Side-chain changes in a nanobody designed against a NIPSNAP protein

The starting design was a nanobody (VHH) modelled against a NIPSNAP protein from Alphaproteobacteria, with CDR1 along a target strand and CDR3 across the neighbouring helices. All structures and effects on binding here were computational predictions, not measurements.

Target sequence: MPQIIEILLYKLTPGTGGAFFETMQSISVPLHKQNGIDVVWHGQSMHDPDGYGLIRAFADMPALEAAQSALYASEAWRAGPREAIVSRIVTATRIVIPMNADAVNGLRKQGYYAHSAGS

Starting design: DVQLVESGGGLVQPGGSLRLSCAASGRTLSLLIMGWFRQAPGKEREFIGAIDVGSGTTYYALSEKGRFTISRDNSKNTLYLQMNSLRPEDTAVYYCAAGFFLSTSAEAYDYWGQGTLVTVSS

Structure prediction before any mutation:
Amino acid sequence: MPQIIEILLYKLTPGTGGAFFETMQSISVPLHKQNGIDVVWHGQSMHDPDGYGLIRAFADMPALEAAQSALYASEAWRAGPREAIVSRIVTATRIVIPMNADAVNGLRKQGYYAHSAGS
Amino acid sequence: DVQLVESGGGLVQPGGSLRLSCAASGRTLSLLIMGWFRQAPGKEREFIGAIDVGSGTTYYALSEKGRFTISRDNSKNTLYLQMNSLRPEDTAVYYCAAGFFLSTSAEAYDYWGQGTLVTVSS
């Protein structure tokens, strides 16, 4: 059962939020899942298409450290989505807070958010 | 982009001390972790330790027994490595690294300095 979540907030290069979401949804999130990492929520900020959020759940701090270390050192990350993700992040900040499983599931049910690209 | 520049390396006698600096510039607000690695001749890069940029929490390799201390200047994007009780085995090129999350693996870090040589010799 998850006992903590990490909340990441990014500011992205102007105009890149939609492409960032596409990369997250199609490549990065599946890769997280393949590495046992629970991506609870990700998406563009409703008020700013180049503001981005990412919520990941872990059992505890050691689990968070081990899982992220393994993901970011992996060839699949480095040869896959890494450049598309890293090159677009202008600022990053994060917090890690306790969160019980029911609350995590509540967040998961909200679904992901992206702005419409052509509208 | 992000540039990392190490300084403070040099020749030091066994038992001596040395302080390394790593100045970060460019898109530094994207960085969440900064750390130190070293590479002795003929060996792979070895993790020394890292600091979480936001919280200031430090992490050290299990092999480091308190001789090395990592700190960061709160007013600048400068990372330090204080090395005490130096031994000939500490002779290596010392690298500053930065990225998004803590890892003991060099492959996980996105930005690297060019390194600064530390030689511990009588």

Numbering is sequential along each chain, not by an antibody scheme. In CDR1, Arg27 hydrogen-bonded to the backbone of target Ile89, and Leu29 paired its backbone with target Ala92. In CDR2, Asp52 formed a salt bridge with target Arg94. CDR3 set Phe101 against target Tyr72 and its neighbours, and Glu107 and Asp110 against target Arg78 and Arg82, respectively.

The first design was p.Ser30Phe/p.Ala108Tyr. Ser30 had rested on target Ile89, and Ala108 on target Tyr72 and Ala73. For this variant, the predicted strength of binding shrank sharply. No reliable pose emerged, perhaps because one or both sites lacked room for an aromatic ring.

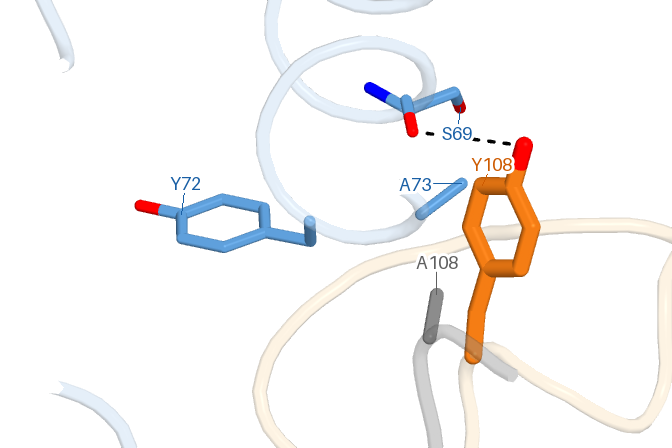
The p.Ala108Tyr change near target Ser69, Tyr72 and Ala73, with the old side chain gray, the new one orange and target residues blue. These views use one predicted model apiece and draw its polar contacts as dashes; a bond that most other predictions lack is treated as absent in the text.

The p.Leu29Tyr/p.Leu32Phe/p.Phe101Gln variant was also built from the start. Leu29 had touched target Thr91, Leu32 target Ala92 and Arg94, and Phe101 target Leu64, Glu65, Gln68, Tyr72 and Arg94. The variant was predicted to be much the weaker binder. Its placement was uncertain, but crowding along the strand or loss of the ring at 101 could have been responsible.

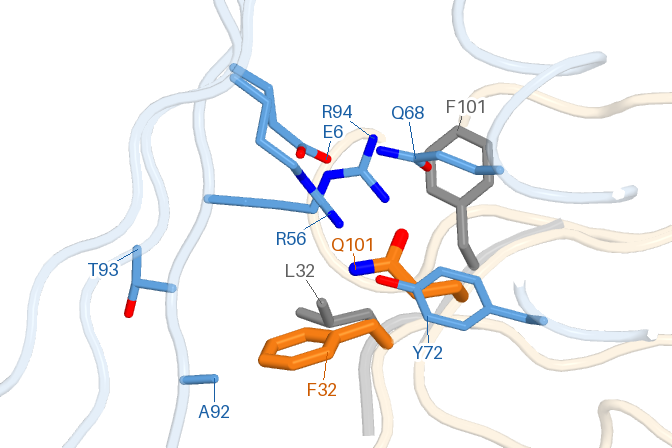
The p.Phe101Gln and p.Leu32Phe changes near target Gln68, Tyr72, Ala92 and Arg94.

In p.Ser30Ala/p.Leu32Phe/p.Ile33Asp, the serine on target Ile89 and the leucine on target Ala92 and Arg94 changed along with Ile33, which had grazed target Arg94. Computed binding was far weaker than that of the start. No dependable pose emerged, and the cost of a larger ring could not be separated from that of a new charge.

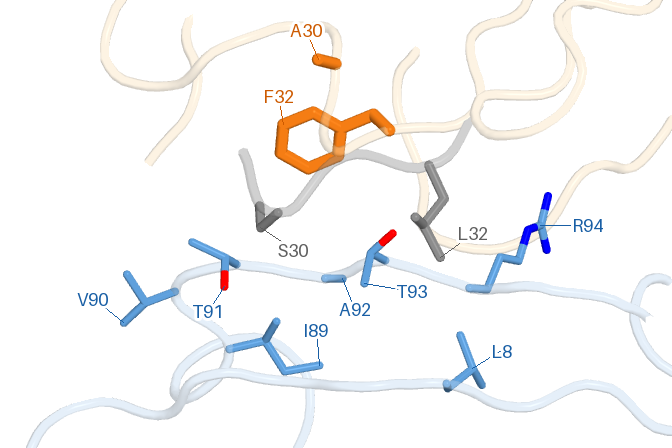
The p.Ser30Ala and p.Leu32Phe changes, laid onto the earlier pose near target Ile89, Ala92 and Arg94.

Next, p.Ser30Ala/p.Leu102Phe paired the same change beside target Ile89 with replacement of a leucine that lay against target Glu65. With these in place, the design was predicted to outbind the start, and it became the best design so far. Ala30 kept its packing and added a backbone hydrogen bond with target Val90, while Phe102 stayed on target Glu65. Arg27 gained a bond to the backbone of target Val86, and Phe101 left target Gln68. A closer fit of CDR1 may have helped, though neither change was tested alone.

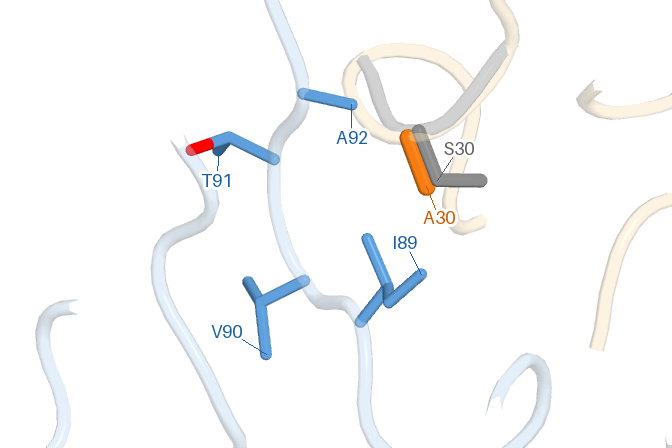
The p.Ser30Ala change beside target Ile89, Val90, Thr91 and Ala92.

On that background came p.Phe101Trp/p.Glu107Asp/p.Asp110Gln. Phe101 had touched target Tyr72, Glu107 had leaned on target Arg78, and Asp110 had formed a salt bridge with target Arg82. The predicted strength of binding grew greatly, and all three changes were carried forward. Trp101 contacted target Gln68, Tyr72, Trp77 and Val86 and hydrogen-bonded to the tyrosine. Asp107 touched target Ala73 and made a salt bridge with Arg78, while Gln110 merely lay against target Arg82 and Val86. The broader ring and new ion pair probably outweighed the pair given up.

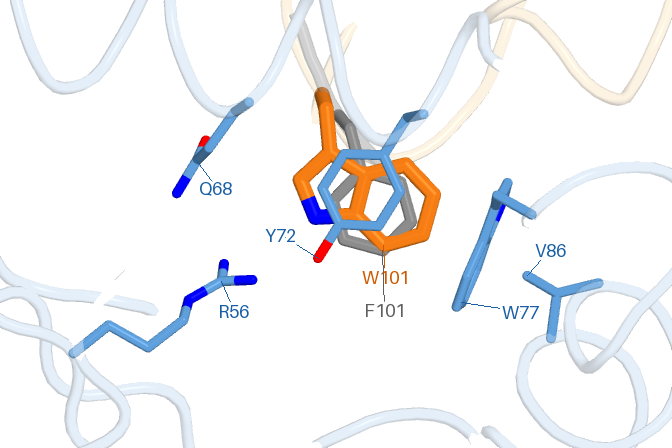
The p.Phe101Trp change among target Gln68, Tyr72, Trp77 and Val86.

The p.Trp101Phe/p.Asp107Glu variant was built from this new best, altering the ring on target Tyr72 and the acid paired with target Arg78. It was modelled as by far the weaker binder. Phe101 kept only target Tyr72 and Trp77, without the hydrogen bond, and Glu107 stayed in contact but formed no salt bridge. Gln110 alone therefore seemed unable to explain the preceding gain.

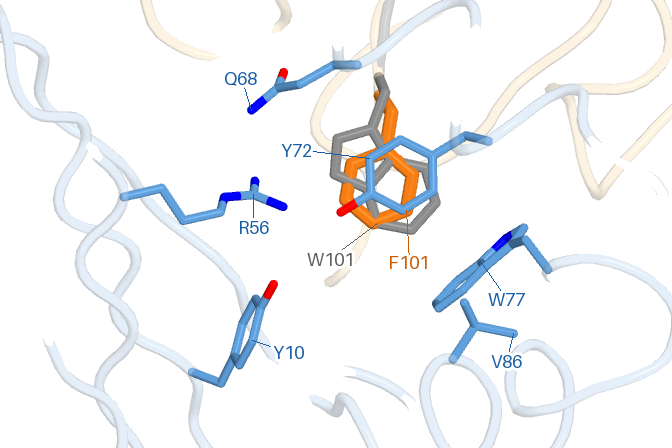
The p.Trp101Phe change with target Tyr10, Gln68, Tyr72, Trp77 and Val86.

In p.Trp101Phe/p.Ser105Glu, the tryptophan on target Tyr72 changed alongside a serine that had only skimmed target Ala73. Predicted binding was weaker than that of the best design so far. Glu105 settled against that alanine, while Phe101 met target Gln68, Ser69 and Tyr72 but missed Trp77 and Val86. Losing the indole's reach was the likely cost.

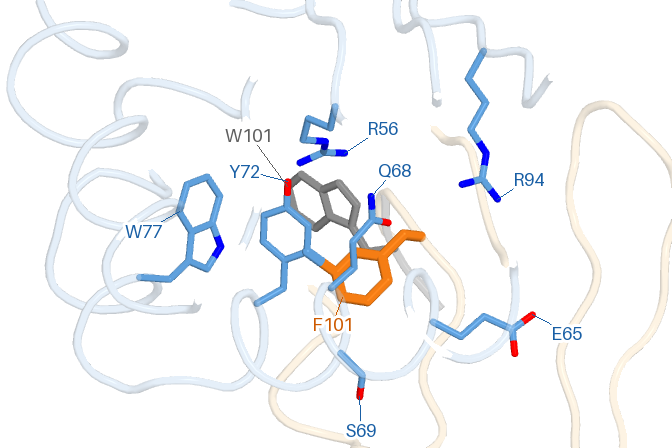
The p.Trp101Phe change with target Gln68, Ser69, Tyr72 and Trp77.

The combination p.Trp101Phe/p.Ser105Glu/p.Asp107Glu altered the residues facing target Tyr72, Ala73 and Arg78 together. With all three in place, the binder was predicted to fall far short of the best design so far. Phe101 touched only target Tyr72, Glu105 touched target Ala73, and Glu107 again lacked the salt bridge. Only position 107 differed from the previous design, so the larger loss suggested that glutamate's extra methylene misplaced the charge.

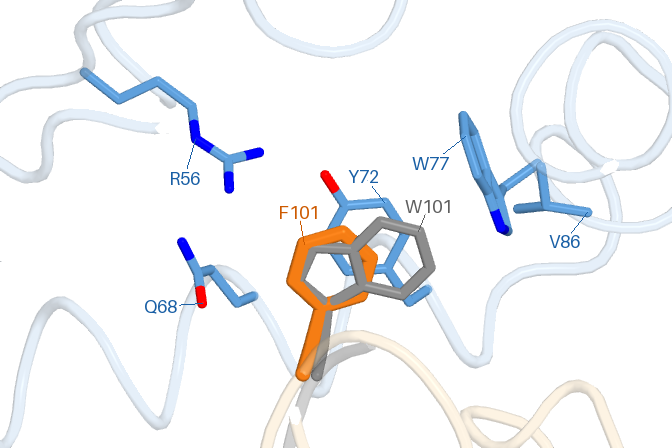
The p.Trp101Phe change with target Arg56, Gln68, Tyr72, Trp77 and Val86.

The next changes were p.Ala30Leu/p.Tyr59Glu/p.Tyr109Lys. Ala30 had contacted target Ile89 and Val90, Tyr59 had hydrogen-bonded to target Glu65, and Tyr109 had brushed target Arg82. The computed strength of binding fell steeply. Leu30 shifted to target Thr91 and lost its backbone bond, Glu59 sat close to the like charge of target Glu65, and Lys109 remained peripheral. Disturbed strand pairing and repulsion were both plausible causes.

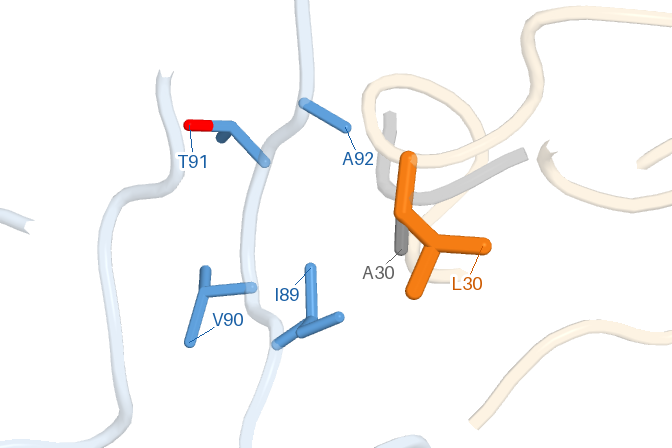
The p.Ala30Leu change beside target Ile89, Val90 and Thr91.

The p.Phe100Trp/p.Trp101Met/p.Asp107Leu variant replaced the phenylalanine on target Val86 and Ile89, the indole on target Tyr72 and the acid paired with target Arg78. It was predicted to be a much weaker binder and could not be placed reliably. Methionine lacks a ring and leucine a charge, so two anchors may have gone at once.

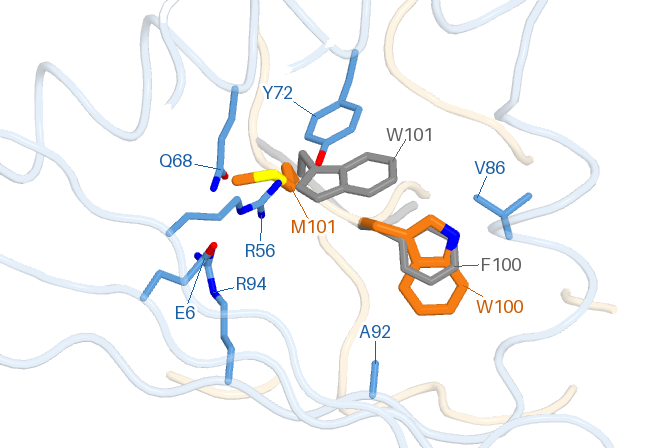
The p.Trp101Met and p.Phe100Trp changes, laid onto the earlier pose near target Tyr72, Val86 and Arg94.

In p.Leu29Val/p.Ala30Val, the old residues had rested on target Thr91 and Ile89 and made backbone bonds to target Ala92 and Val90, respectively. Modelled binding was far weaker than that of the best design so far. The valines touched target Thr91 and Val90, but both bonds disappeared. Branching so near the backbone may have held the chains apart.

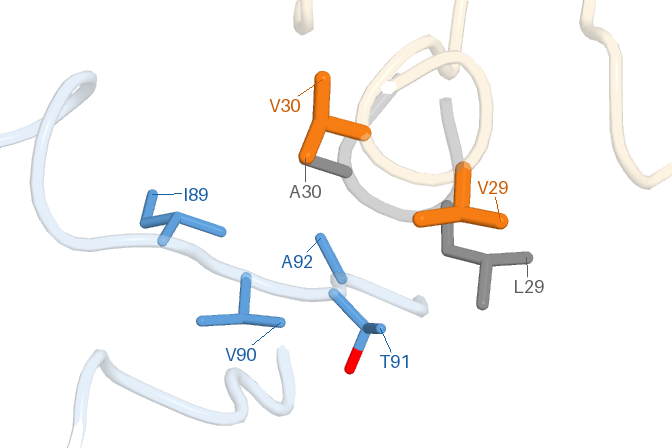
The p.Ala30Val and p.Leu29Val changes along target Ile89, Val90, Thr91 and Ala92.

Then p.Tyr59His/p.Trp101Asp/p.Gln110Leu replaced the hydrogen-bond partners of target Glu65 and Tyr72, plus the glutamine on target Arg82 and Val86. With these in place, the binder was predicted to trail the best design so far by a wide margin. Its pose was unresolved, although a small acid at 101 probably suited that largely nonpolar site poorly.

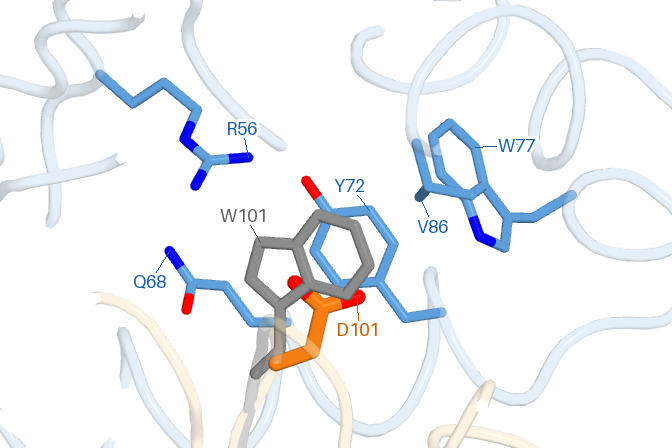
The p.Trp101Asp change, laid onto the earlier pose among target Tyr72, Trp77 and Val86.

The p.Phe102Leu/p.Asp107Lys design altered the ring on target Glu65 and the acid on target Ala73 and Arg78. Its predicted strength of binding shrank greatly. No trustworthy pose resulted, but lysine would be expected to repel the arginine that aspartate had attracted.

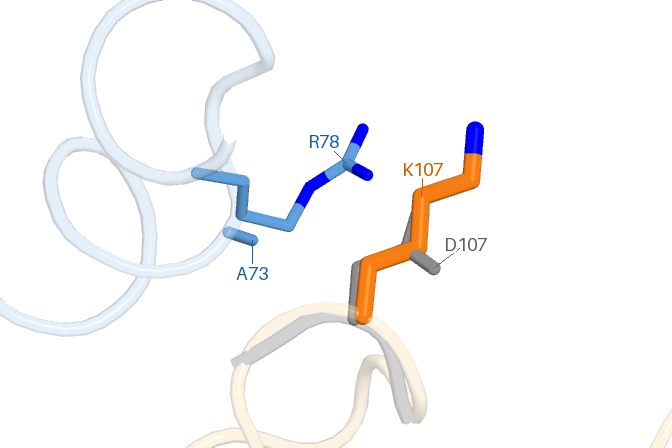
The p.Asp107Lys change, laid onto the earlier pose beside target Ala73 and Arg78.

The p.Arg27Tyr/p.Phe100Arg/p.Ala108Leu variant followed. Arg27 had bonded to the backbone of target Val86 and Ile89, Phe100 had covered those same residues, and Ala108 had touched target Tyr72 and Ala73. The variant was computed to be much the weaker binder. Its placement was uncertain, leaving lost hydrogen bonds, a misplaced charge and crowding as possible causes.

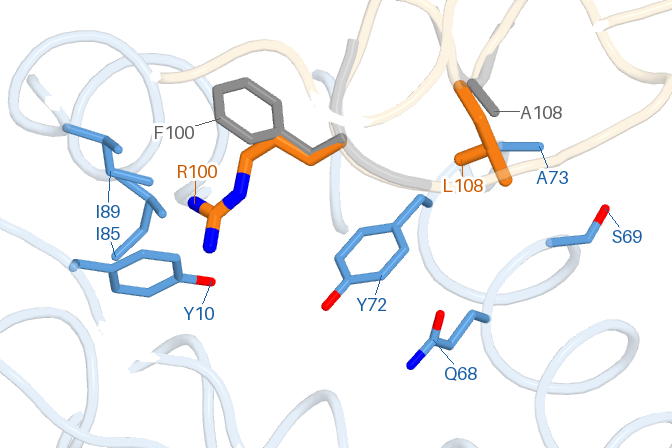
The p.Ala108Leu and p.Phe100Arg changes, laid onto the earlier pose near target Tyr72, Ala73 and Ile89.

In p.Leu29Pro/p.Leu32Ile, the first leucine had touched target Thr91 and paired with the backbone of target Ala92, on which the second rested. Predicted binding was far below that of the best design so far. Ile32 kept its contact and Ala30 gained packing against target Val90, but Pro29 hardly reached the strand. Proline lacks an amide hydrogen and constrains the backbone, which probably broke the pairing.

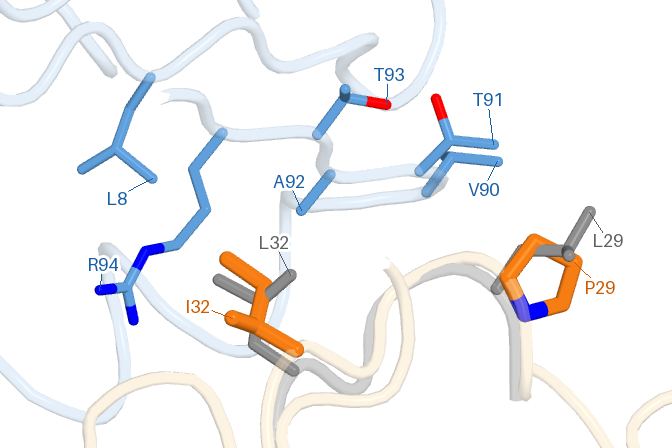
The p.Leu32Ile and p.Leu29Pro changes along target Val90, Thr91, Ala92 and Arg94.

Next came p.Asp52Arg/p.Phe100Leu/p.Gln110Asp. Asp52 had paired with target Arg94, Phe100 had covered target Val86 and Ile89, and Gln110 had touched target Arg82 and Val86. With these changes, the binder was predicted to outbind the best design so far, and all three were kept. Arg52 formed a salt bridge with target Glu65, despite lying near the like charge of target Arg94, and Asp110 restored the bridge to target Arg82. Leu100 made only glancing contacts, while Leu32 regained target Arg94. The two ion pairs may have outweighed what was lost.

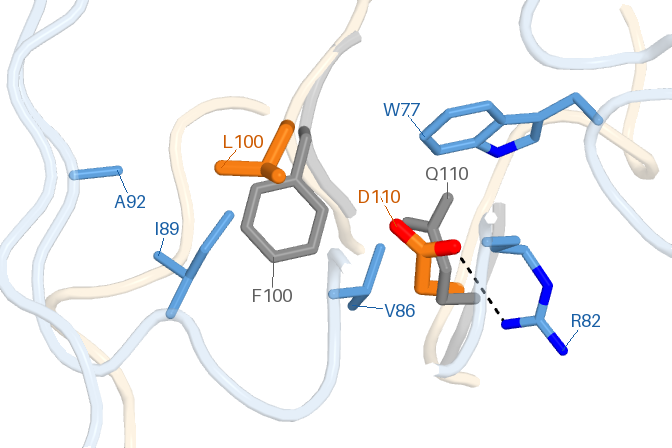
The p.Gln110Asp and p.Phe100Leu changes near target Arg82, Val86 and Ile89.

From there, p.Leu29Tyr/p.Arg52Asn/p.Asp107Glu altered the leucine paired with target Ala92 and the salt-bridge partners of target Glu65 and Arg78. The predicted strength of binding dropped sharply. Tyr29 stayed on target Thr91 without its backbone bond, Asn52 only grazed target Arg94, and Glu107 kept its packing but no ion pair. Trp101 regained a hydrogen bond to target Tyr72, apparently too little to offset those losses.

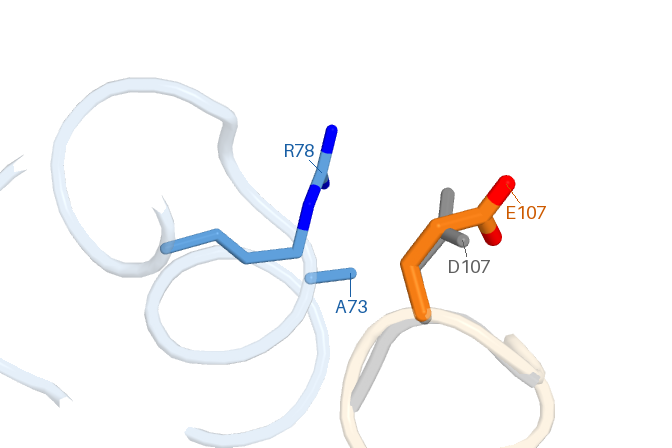
The p.Asp107Glu change beside target Ala73 and Arg78.

The best design overall was therefore the one produced by p.Asp52Arg/p.Phe100Leu/p.Gln110Asp. It differed from the start at Ala30, Arg52, Leu100, Trp101, Phe102 and Asp107, had a confidently modelled interface, and was predicted to bind far more strongly.

Final design: DVQLVESGGGLVQPGGSLRLSCAASGRTLALLIMGWFRQAPGKEREFIGAIRVGSGTTYYALSEKGRFTISRDNSKNTLYLQMNSLRPEDTAVYYCAAGLWFSTSADAYDYWGQGTLVTVSS

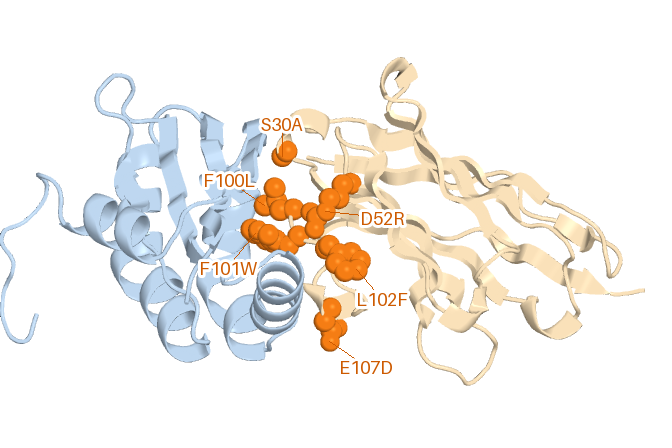
The whole final complex, with the target pale blue, the binder pale orange and side chains differing from the start as orange spheres.

The predictions favored a binder with tryptophan at 101, spanning target Tyr72, Trp77 and Val86, and aspartate at 107, paired with target Arg78. The preference for aspartate over glutamate there was the most cleanly isolated. In CDR1, they favored Leu29 and a small Ala30, which let the backbone pair with the target strand, flanked by Arg27 and Leu32. Supporting contacts, none tested alone, were Arg52, Tyr59 and Phe102 around target Glu65, Ser103 on target Ser69, a small Ala108 on target Tyr72 and Ala73, and Asp110 on target Arg82. A ring at 100 appeared dispensable.

Judging mostly from combined changes, the predictions argued against smaller or charged residues at 101, glutamate, leucine or lysine at 107, and an acid at 59. They also disfavored added bulk at 30, 32 or 108, and valine, proline or tyrosine at 29, where the backbone bond to target Ala92 seemed worth preserving.